Nanobody variants against an Activator of Hsp90 ATPase-like protein

Target, an Activator of Hsp90 ATPase-like protein from Bacteroidota: MKKLEFKINIAANPQKVWDTMLNLETYQEWVGVSWPGSTYKGEWKQGQELRFVSTEGGGTLAKVEELQPQAYIFAKHIAVINNDGTEDRSSEIAQGWIGTTEAYTFTESNGGTELKVELHTSPEWESMFNEGWPDALAKLKEICERP

Starting nanobody, numbered sequentially along the chain: EVQLVESGGGLVQPGGSLRLSCAASGRYAHFIVMAWYRQAPGKGRELVAGIDFTKTADYADSVKGRFTISRDNAKNTLYLQMNSLRPEDTAVYYCVATNRFLTLDQWARPELFDYWGQGTLVTVSS

Predicted structure:
């Protein structure tokens, strides 16, 4: 597994950054600049499963392992969701996703927020994440800083 | 804005070899599945070989043991090594790609590949 880290400073308090990141409509807006058609189904609650899917087809199933409101999220991928909606836990694609993680840390700083995104992922995805995450985070910042 | 550009086609005698390349360019050109399709004159498009980002590969029966598909994820490049070429391998070869999560049997469904190259002609003649 490869560890990736992305940071951004947002001129908004942690509550606003949290709400904007997780609200479904704004989620689709900021994620969609890098991963068009991205959406999710489920609730952001510790112990719950979320389906991160695309209108283009398929996605991943993740479990929210830890959630501290306005401070921290830790999620672990547990399956791939195929284009036809079936879950895959056995293929080499699925085995490459299962056990990978995403962590989000919200730290208050100077009336704003430092958002840190940490991924533990397969090396094959490194280029895609390195290309996509900076643009997605820049859009999240833009949305959060709107008057 | 994604572009797939094939190269390496040409005229070759039966029993010969050819190596096709496909360069993927454009923003977010990191595909889950890439494949080679071919279309012979008067025939439909058919899957030749596919490969996913984990480098799991699958081949049409007609090319097994003769063709090898590979990919370089860092360079976003797809390859097809074609050995022991036969006249029936004559076709336009297309590089194709998708970001969909597909089962192996779905790799043979051309409508599930969102990106298509322009094609490169391979002619095998005595």
């Amino acid at each position: 597994m490869k560890k990736l880290e992305f940071k951004i400073n947002i001129a908004a308090n942690p509550q606003k950054v949290w709400d904007t990141m997780l609200n479904l409509e704004t989620y689709q807006e900021w994620v969609g600049v890098s991963w068009p058609g991205s959406t999710y189904k489920g609730e952001w609650k510790q112990g719950q499963e979320l389906r991160f899917v695309s209108t283009e087809g398929g996605g991943t199933l993740a479990k929210v392992e830890e959630l501290q409101p306005q401070a921290y999220i830790f999620a672990k991928h547990i399956a791939v969701i195929n284009n036809d909606g079936t879950e895959d836990r056995s293929s080499e694609i699925a085995q490459g996703w299962i056990g990978t993680t995403e962590a989000y840390t919200f730290t208050e700083s100077n009336g704003g927020t430092e958002l840190k995104v940490e991924l533990h992922t397969s090396p094959e995805w490194e280029s895609m994440f390195n290309e996509g995450w900076p643009d997605a985070l820049a859009k999240l910042k833009e949305i959060c800083e709107r008057p | 804005e994604v572009q797939l550009v094939e190269s390496g086609g040409g005229l070759v005698q039966p029993g010969g070899s050819l190596r096709l390349s496909c360069a993927a360019s454009g923003r977010y050109a990191h595909f889950i599945v890439m494949a080679w399709y071919r279309q012979a004159p008067g025939k439909g498009r058919e899957l030749v070989a596919g490969i996913d980002f984990t480098k799991t590969a699958d081949y049409a029966d007609s090319v097994k043991g003769r063709f090898t598909i590979s990919r370089d994820n860092a360079k976003n490049t797809l390859y097809l090594q074609m050995n022991s070429l036969r006249p029936e391998d004559t076709a336009v070869y297309y590089c194709v790609a998708t970001n969909r999560f597909l089962t192996l049997d779905q790799w043979a469904r051309p409508e599930l590949f969102d990106y298509w190259g322009q094609g490169t002609l391979v002619t095998v003649s005595s």

The structures and binding effects described here, however plausible, are computed rather than measured.

1. With tyrosine 28 to histidine in CDR1, the nanobody is predicted to bind worse than the starting design, which remains the current lead. Binder Tyr28 hydrogen-bonds to target Ser34 and Asp135 and lies against Glu131 and Gly132. The shorter histidine may span these helical residues less well, but this candidate has no reliable pose to confirm it.

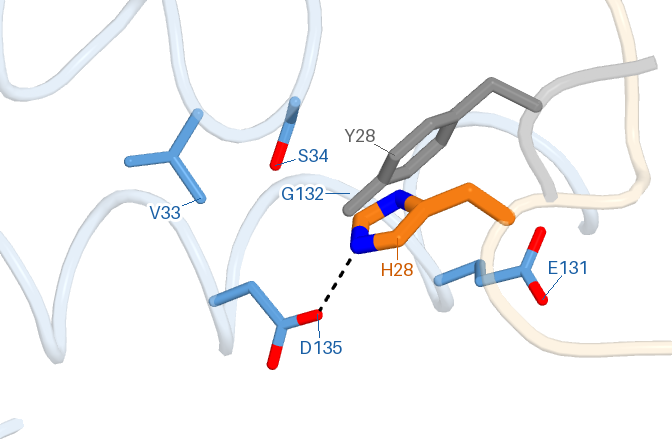
Tyrosine 28 to histidine, with the old side chain gray, the new one orange, and target residues, including Ser34, Glu131 and Asp135, blue. These views use one predicted model apiece and draw its polar contacts as dashes; the description keeps to bonds found in a majority of the models.

2. Introduced into the current lead, phenylalanine 53 to aspartate in CDR2 produces a large loss in predicted binding. The phenyl ring rests on target Glu124 and Trp125. No dependable complex emerges for the aspartate, which presumably gives up nonpolar contact with the tryptophan and puts a negative charge beside the glutamate.

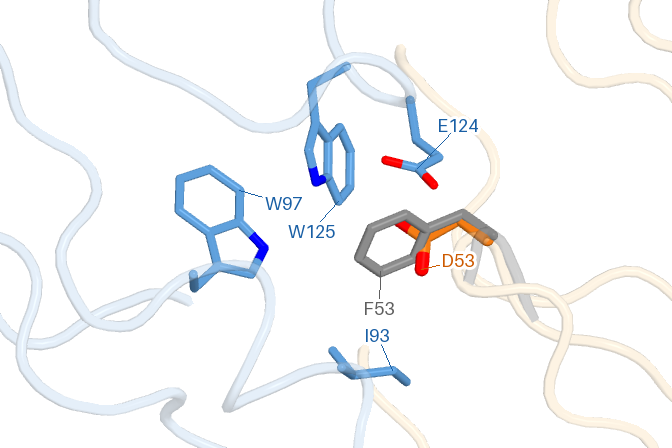
Phenylalanine 53 to aspartate, overlaid on the lead's pose, near target Glu124 and Trp125.

3. The call for phenylalanine 101 to serine in CDR3: predicted binding is sharply down. Binder Phe101 fits against target Gly58, Gly59, Val80, Ile93 and Trp97, and shares a backbone hydrogen bond with Asn83. The candidate's placement is uncertain, but a small polar serine would likely leave this mostly nonpolar patch unfilled.

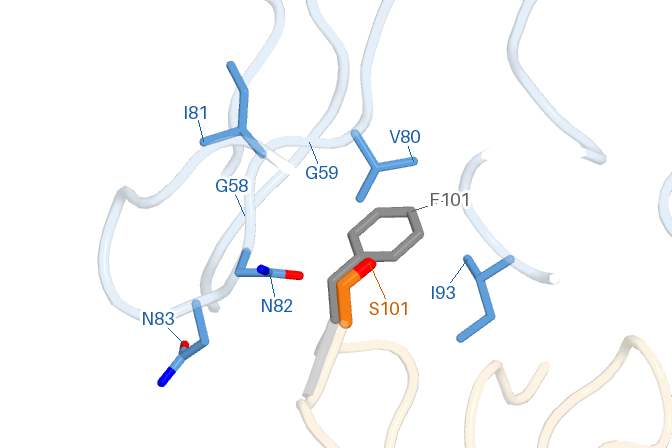
Phenylalanine 101 to serine, overlaid on the lead's pose, near target Gly58, Val80 and Ile93.

4. With threonine 54 to arginine in CDR2, the nanobody is expected to bind far worse. The compact threonine sits against target Glu92 and Ile93. Arginine could in principle pair with the glutamate, yet no convincing pose results, so the site may be too tight for it.

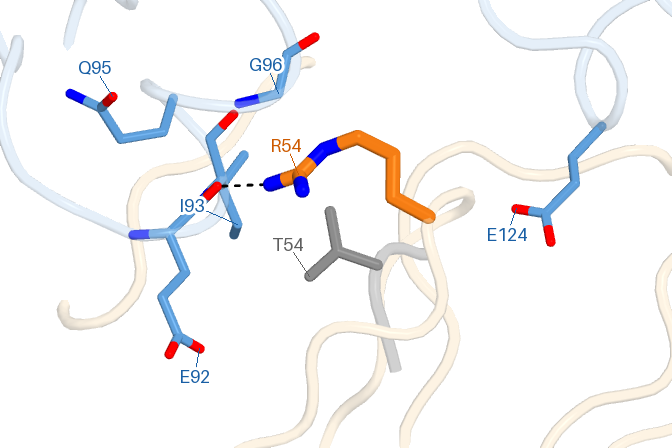
Threonine 54 to arginine, near target Glu92, Ile93 and Glu124.

5. Together, phenylalanine 53 to histidine and phenylalanine 101 to leucine produce a large loss in computed binding. The first makes the ring facing target Trp125 more polar, and the second shrinks the side chain covering target Val80 and Ile93. Either could be costly, and the candidate gives no trustworthy geometry to examine.

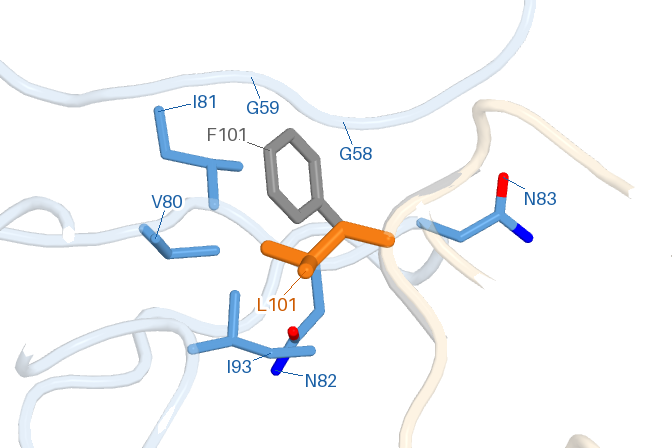
Phenylalanine 101 to leucine, overlaid on the lead's pose, near target Gly59, Val80 and Ile93.

6. For tyrosine 28 to histidine with threonine 54 to valine, predicted binding is up, and both mutations enter the current lead. Binder His28 still touches target Ser34 but lacks the tyrosine's contacts with Glu131, Gly132 and Asp135. Binder Val54 meets target Glu92 and Ile93 just as threonine does. This candidate differs from candidate 1 only by the valine, so the credit goes there. Replacing a hydroxyl with a methyl probably suits the target's isoleucine while keeping the same branched shape.

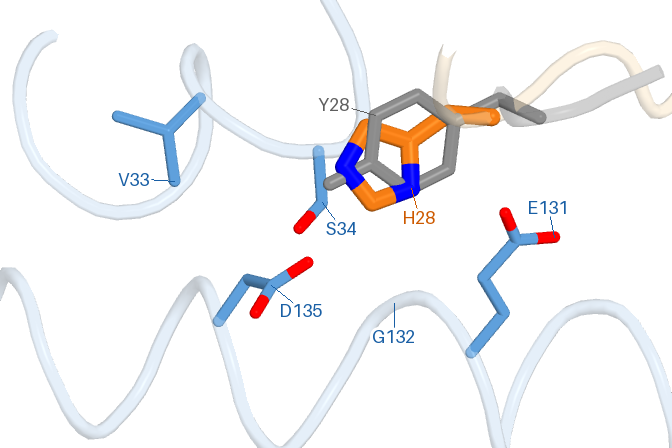
Tyrosine 28 to histidine, near target Ser34, Glu131 and Asp135.

7. With valine 54 to proline and leucine 112 to glutamine in place, the nanobody is predicted to bind far worse, and no clear pose is found. Proline may distort CDR2 where it meets target Glu92 and Ile93. Binder Leu112 only grazes target Asn83, though it could support the shape of CDR3. The two effects cannot be separated.

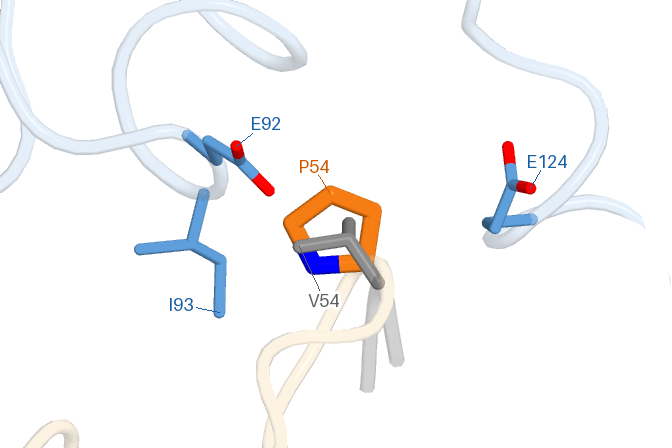
Valine 54 to proline, overlaid on the lead's pose, near target Glu92 and Ile93.

8. Introduced into CDR2 of the current lead, aspartate 52 to leucine and phenylalanine 53 to histidine produce a large loss in modelled binding. The leucine reaches target Ile93 and Trp125, where aspartate only brushes Ile93, and the histidine stays against target Glu124 and Trp125. However, the nanobody shifts. CDR1 gains backbone hydrogen bonds to target Glu131, while binder His30 leaves target Met128 and binder Val54 leaves target Glu92 and Ile93. The new contacts apparently do not repay the lost ones.

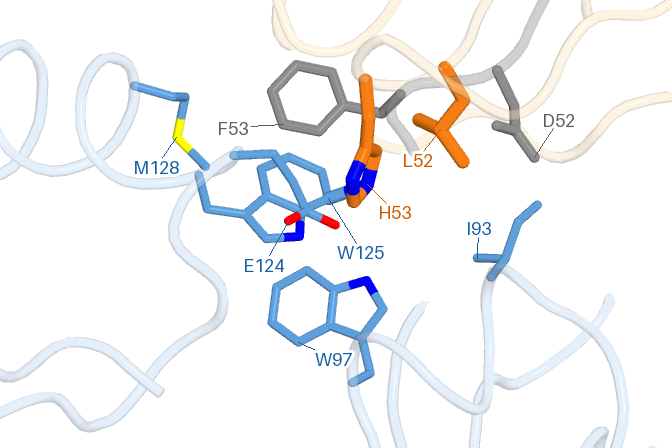
Aspartate 52 to leucine and phenylalanine 53 to histidine, near target Ile93, Glu124 and Trp125.

9. The call for glutamine 106 to glutamate in CDR3: predicted binding is up, and this becomes the current lead. The glutamine hardly reaches target Asp84, whereas the glutamate hydrogen-bonds to target Asn83. Binder Asn99 also gains a hydrogen bond to target Glu56, and binder Phe101 adds contact with target Asn82. A carboxylate is a good acceptor for an asparagine amide, and this link may steady the whole loop.

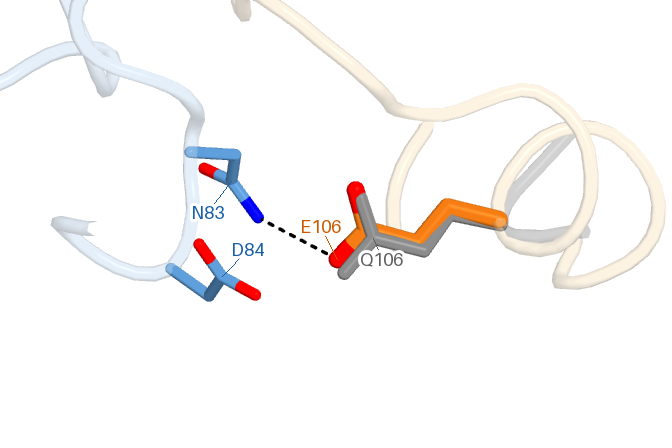
Glutamine 106 to glutamate, near target Asn83 and Asp84.

10. With arginine 100 to serine in CDR3, the nanobody is expected to bind worse. Arginine lies along target Asn83, while serine only skims Glu56, Gly57 and Asn83. Binder Glu106 loses its bond to target Asn83, and binder Phe101 loses a backbone hydrogen bond with target Gly57 and its contact with Asn82. The long side chain seems to hold its neighbours in position.

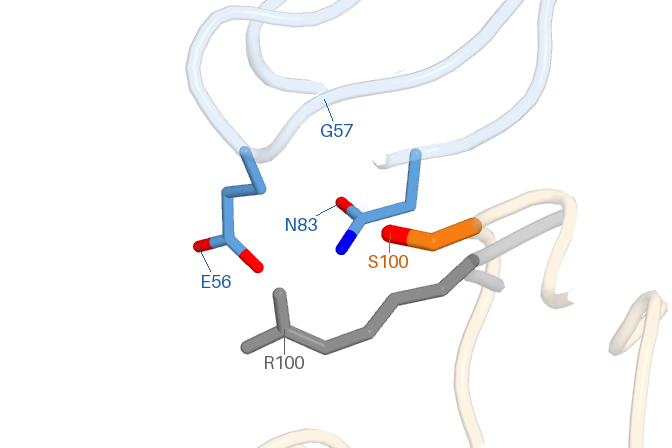
Arginine 100 to serine, near target Glu56, Gly57 and Asn83.

11. Combining phenylalanine 53 to glutamate with arginine 100 to serine produces a large loss in predicted binding and leaves the pose unresolved. The serine alone costs less in candidate 10, which suggests that the glutamate adds harm. As in candidate 2, an acid replaces a nonpolar group beside target Glu124 and Trp125.

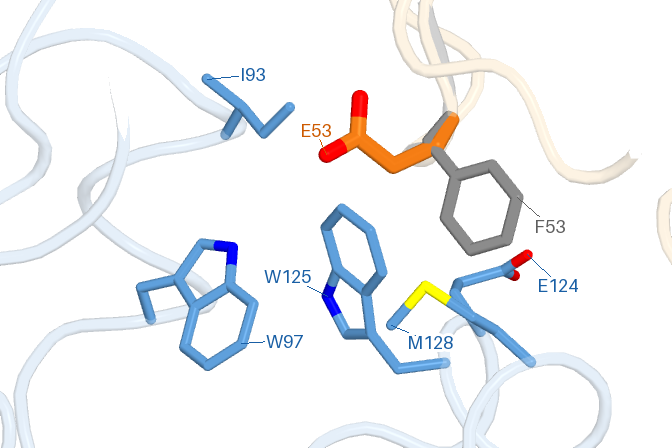
Phenylalanine 53 to glutamate, overlaid on the lead's pose, near target Glu124 and Trp125.

12. For glutamate 106 to aspartate, computed binding is down. The charge is unchanged, but the side chain, one methylene shorter, makes no lasting target contact. Binder Arg100 now hydrogen-bonds to target Asn83, yet binder Asn99 releases target Glu56, and binder Phe101 loses its links to target Gly57 and Asn82. Charge alone appears insufficient without the reach.

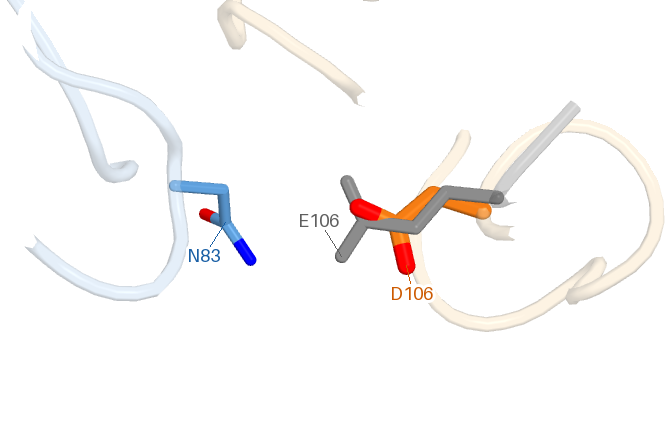
Glutamate 106 to aspartate, near target Asn83.

13. With phenylalanine 53 to isoleucine in place, the nanobody is predicted to bind better and becomes the current lead. Isoleucine keeps the contact with target Trp125 and trades Glu124 for Ile93, plausibly a better partner for a branched hydrocarbon. Binder His28 now settles on target Glu131 and hydrogen-bonds to it and to Asp135. The gain comes despite lost hydrogen bonds to target Val33, Ser34 and Glu56.

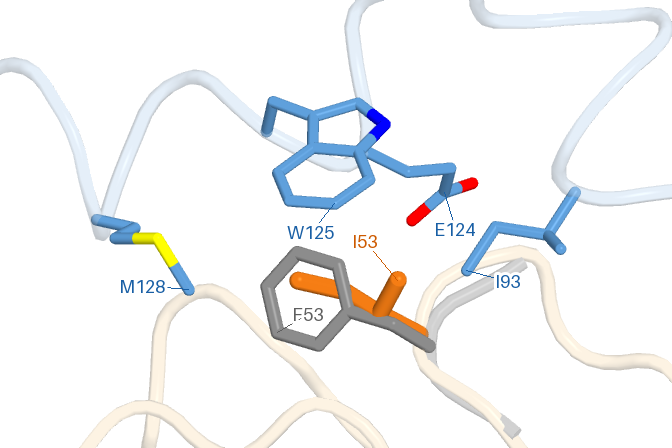
Phenylalanine 53 to isoleucine, near target Ile93, Glu124 and Trp125.

14. Introduced into the current lead, isoleucine 32 to threonine in CDR1 produces a large loss in predicted binding. Isoleucine presses on target Trp125, which the smaller, more polar threonine scarcely reaches. Binder His28 also exchanges contacts with target Glu131 and Asp135 for Ser34 and Pro36. Nonpolar cover of the tryptophan seems important, perhaps also for positioning CDR1.

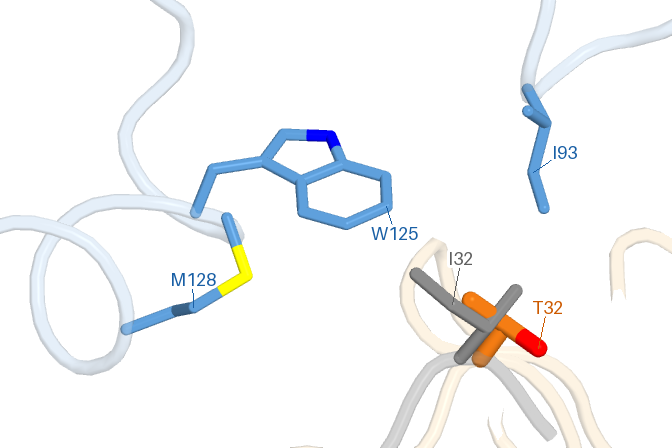
Isoleucine 32 to threonine, near target Ile93, Trp125 and Met128.

15. The call for histidine 30 to tryptophan in CDR1: modelled binding is down. Histidine touches target Ser127, Met128 and Glu131 and hydrogen-bonds to the glutamate. Tryptophan loses that bond and the serine contact, and binder His28 comes away from target Asp135. New hydrogen bonds to the backbone of target Val33 and Ser34 apparently do not offset the poorer fit of the bulkier ring.

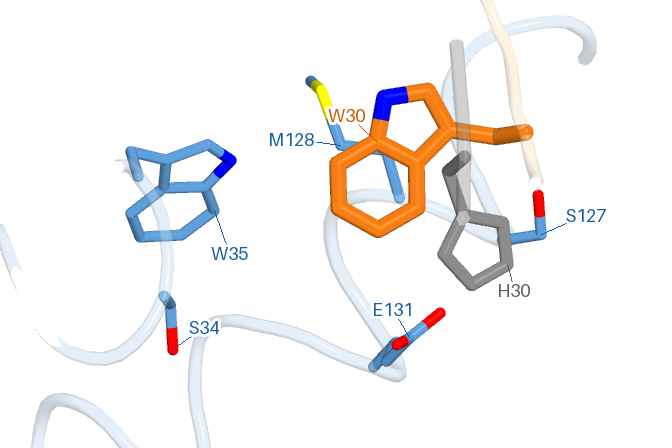
Histidine 30 to tryptophan, near target Ser127, Met128 and Glu131.

The best design is candidate 13, predicted to bind far better than the start, with a confidently modelled interface. It carries tyrosine 28 to histidine, phenylalanine 53 to isoleucine, threonine 54 to valine and glutamine 106 to glutamate.

Final sequence: EVQLVESGGGLVQPGGSLRLSCAASGRHAHFIVMAWYRQAPGKGRELVAGIDIVKTADYADSVKGRFTISRDNAKNTLYLQMNSLRPEDTAVYYCVATNRFLTLDEWARPELFDYWGQGTLVTVSS

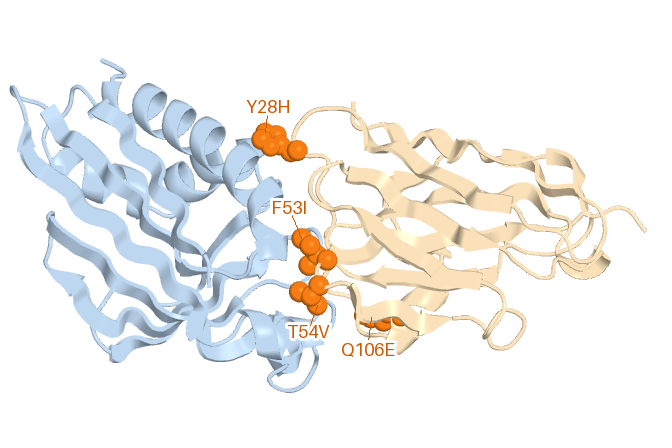
The final complex, with the target pale blue, the binder pale orange and the side chains that differ from the start as orange spheres.

Against this target, the predictions favor a nonpolar core. Binder Ile32 and Ile53 cover target Trp125, a compact Val54 meets target Ile93, and the large ring of Phe101 lies over target Gly58, Gly59 and Val80. Around this core they favor polar side chains of matching reach: binder His30 at target Glu131, and the long Arg100 and Glu106 at target Asn83. Binder His28 is tolerated, but is not shown to improve on tyrosine. The final model also has salt bridges from binder Arg27 to target Asp135 and from binder Lys55 to target Glu124, neither tested by mutation.

In the binder, the predictions argue against acids at 53, arginine at 54, tryptophan at 30, small polar residues at 32 or 101, and shorter side chains at 100 or 106. Histidine at 53, proline at 54, leucine at 52 or 101 and glutamine at 112 fare poorly too, but appear only in pairs, so their individual costs remain uncertain.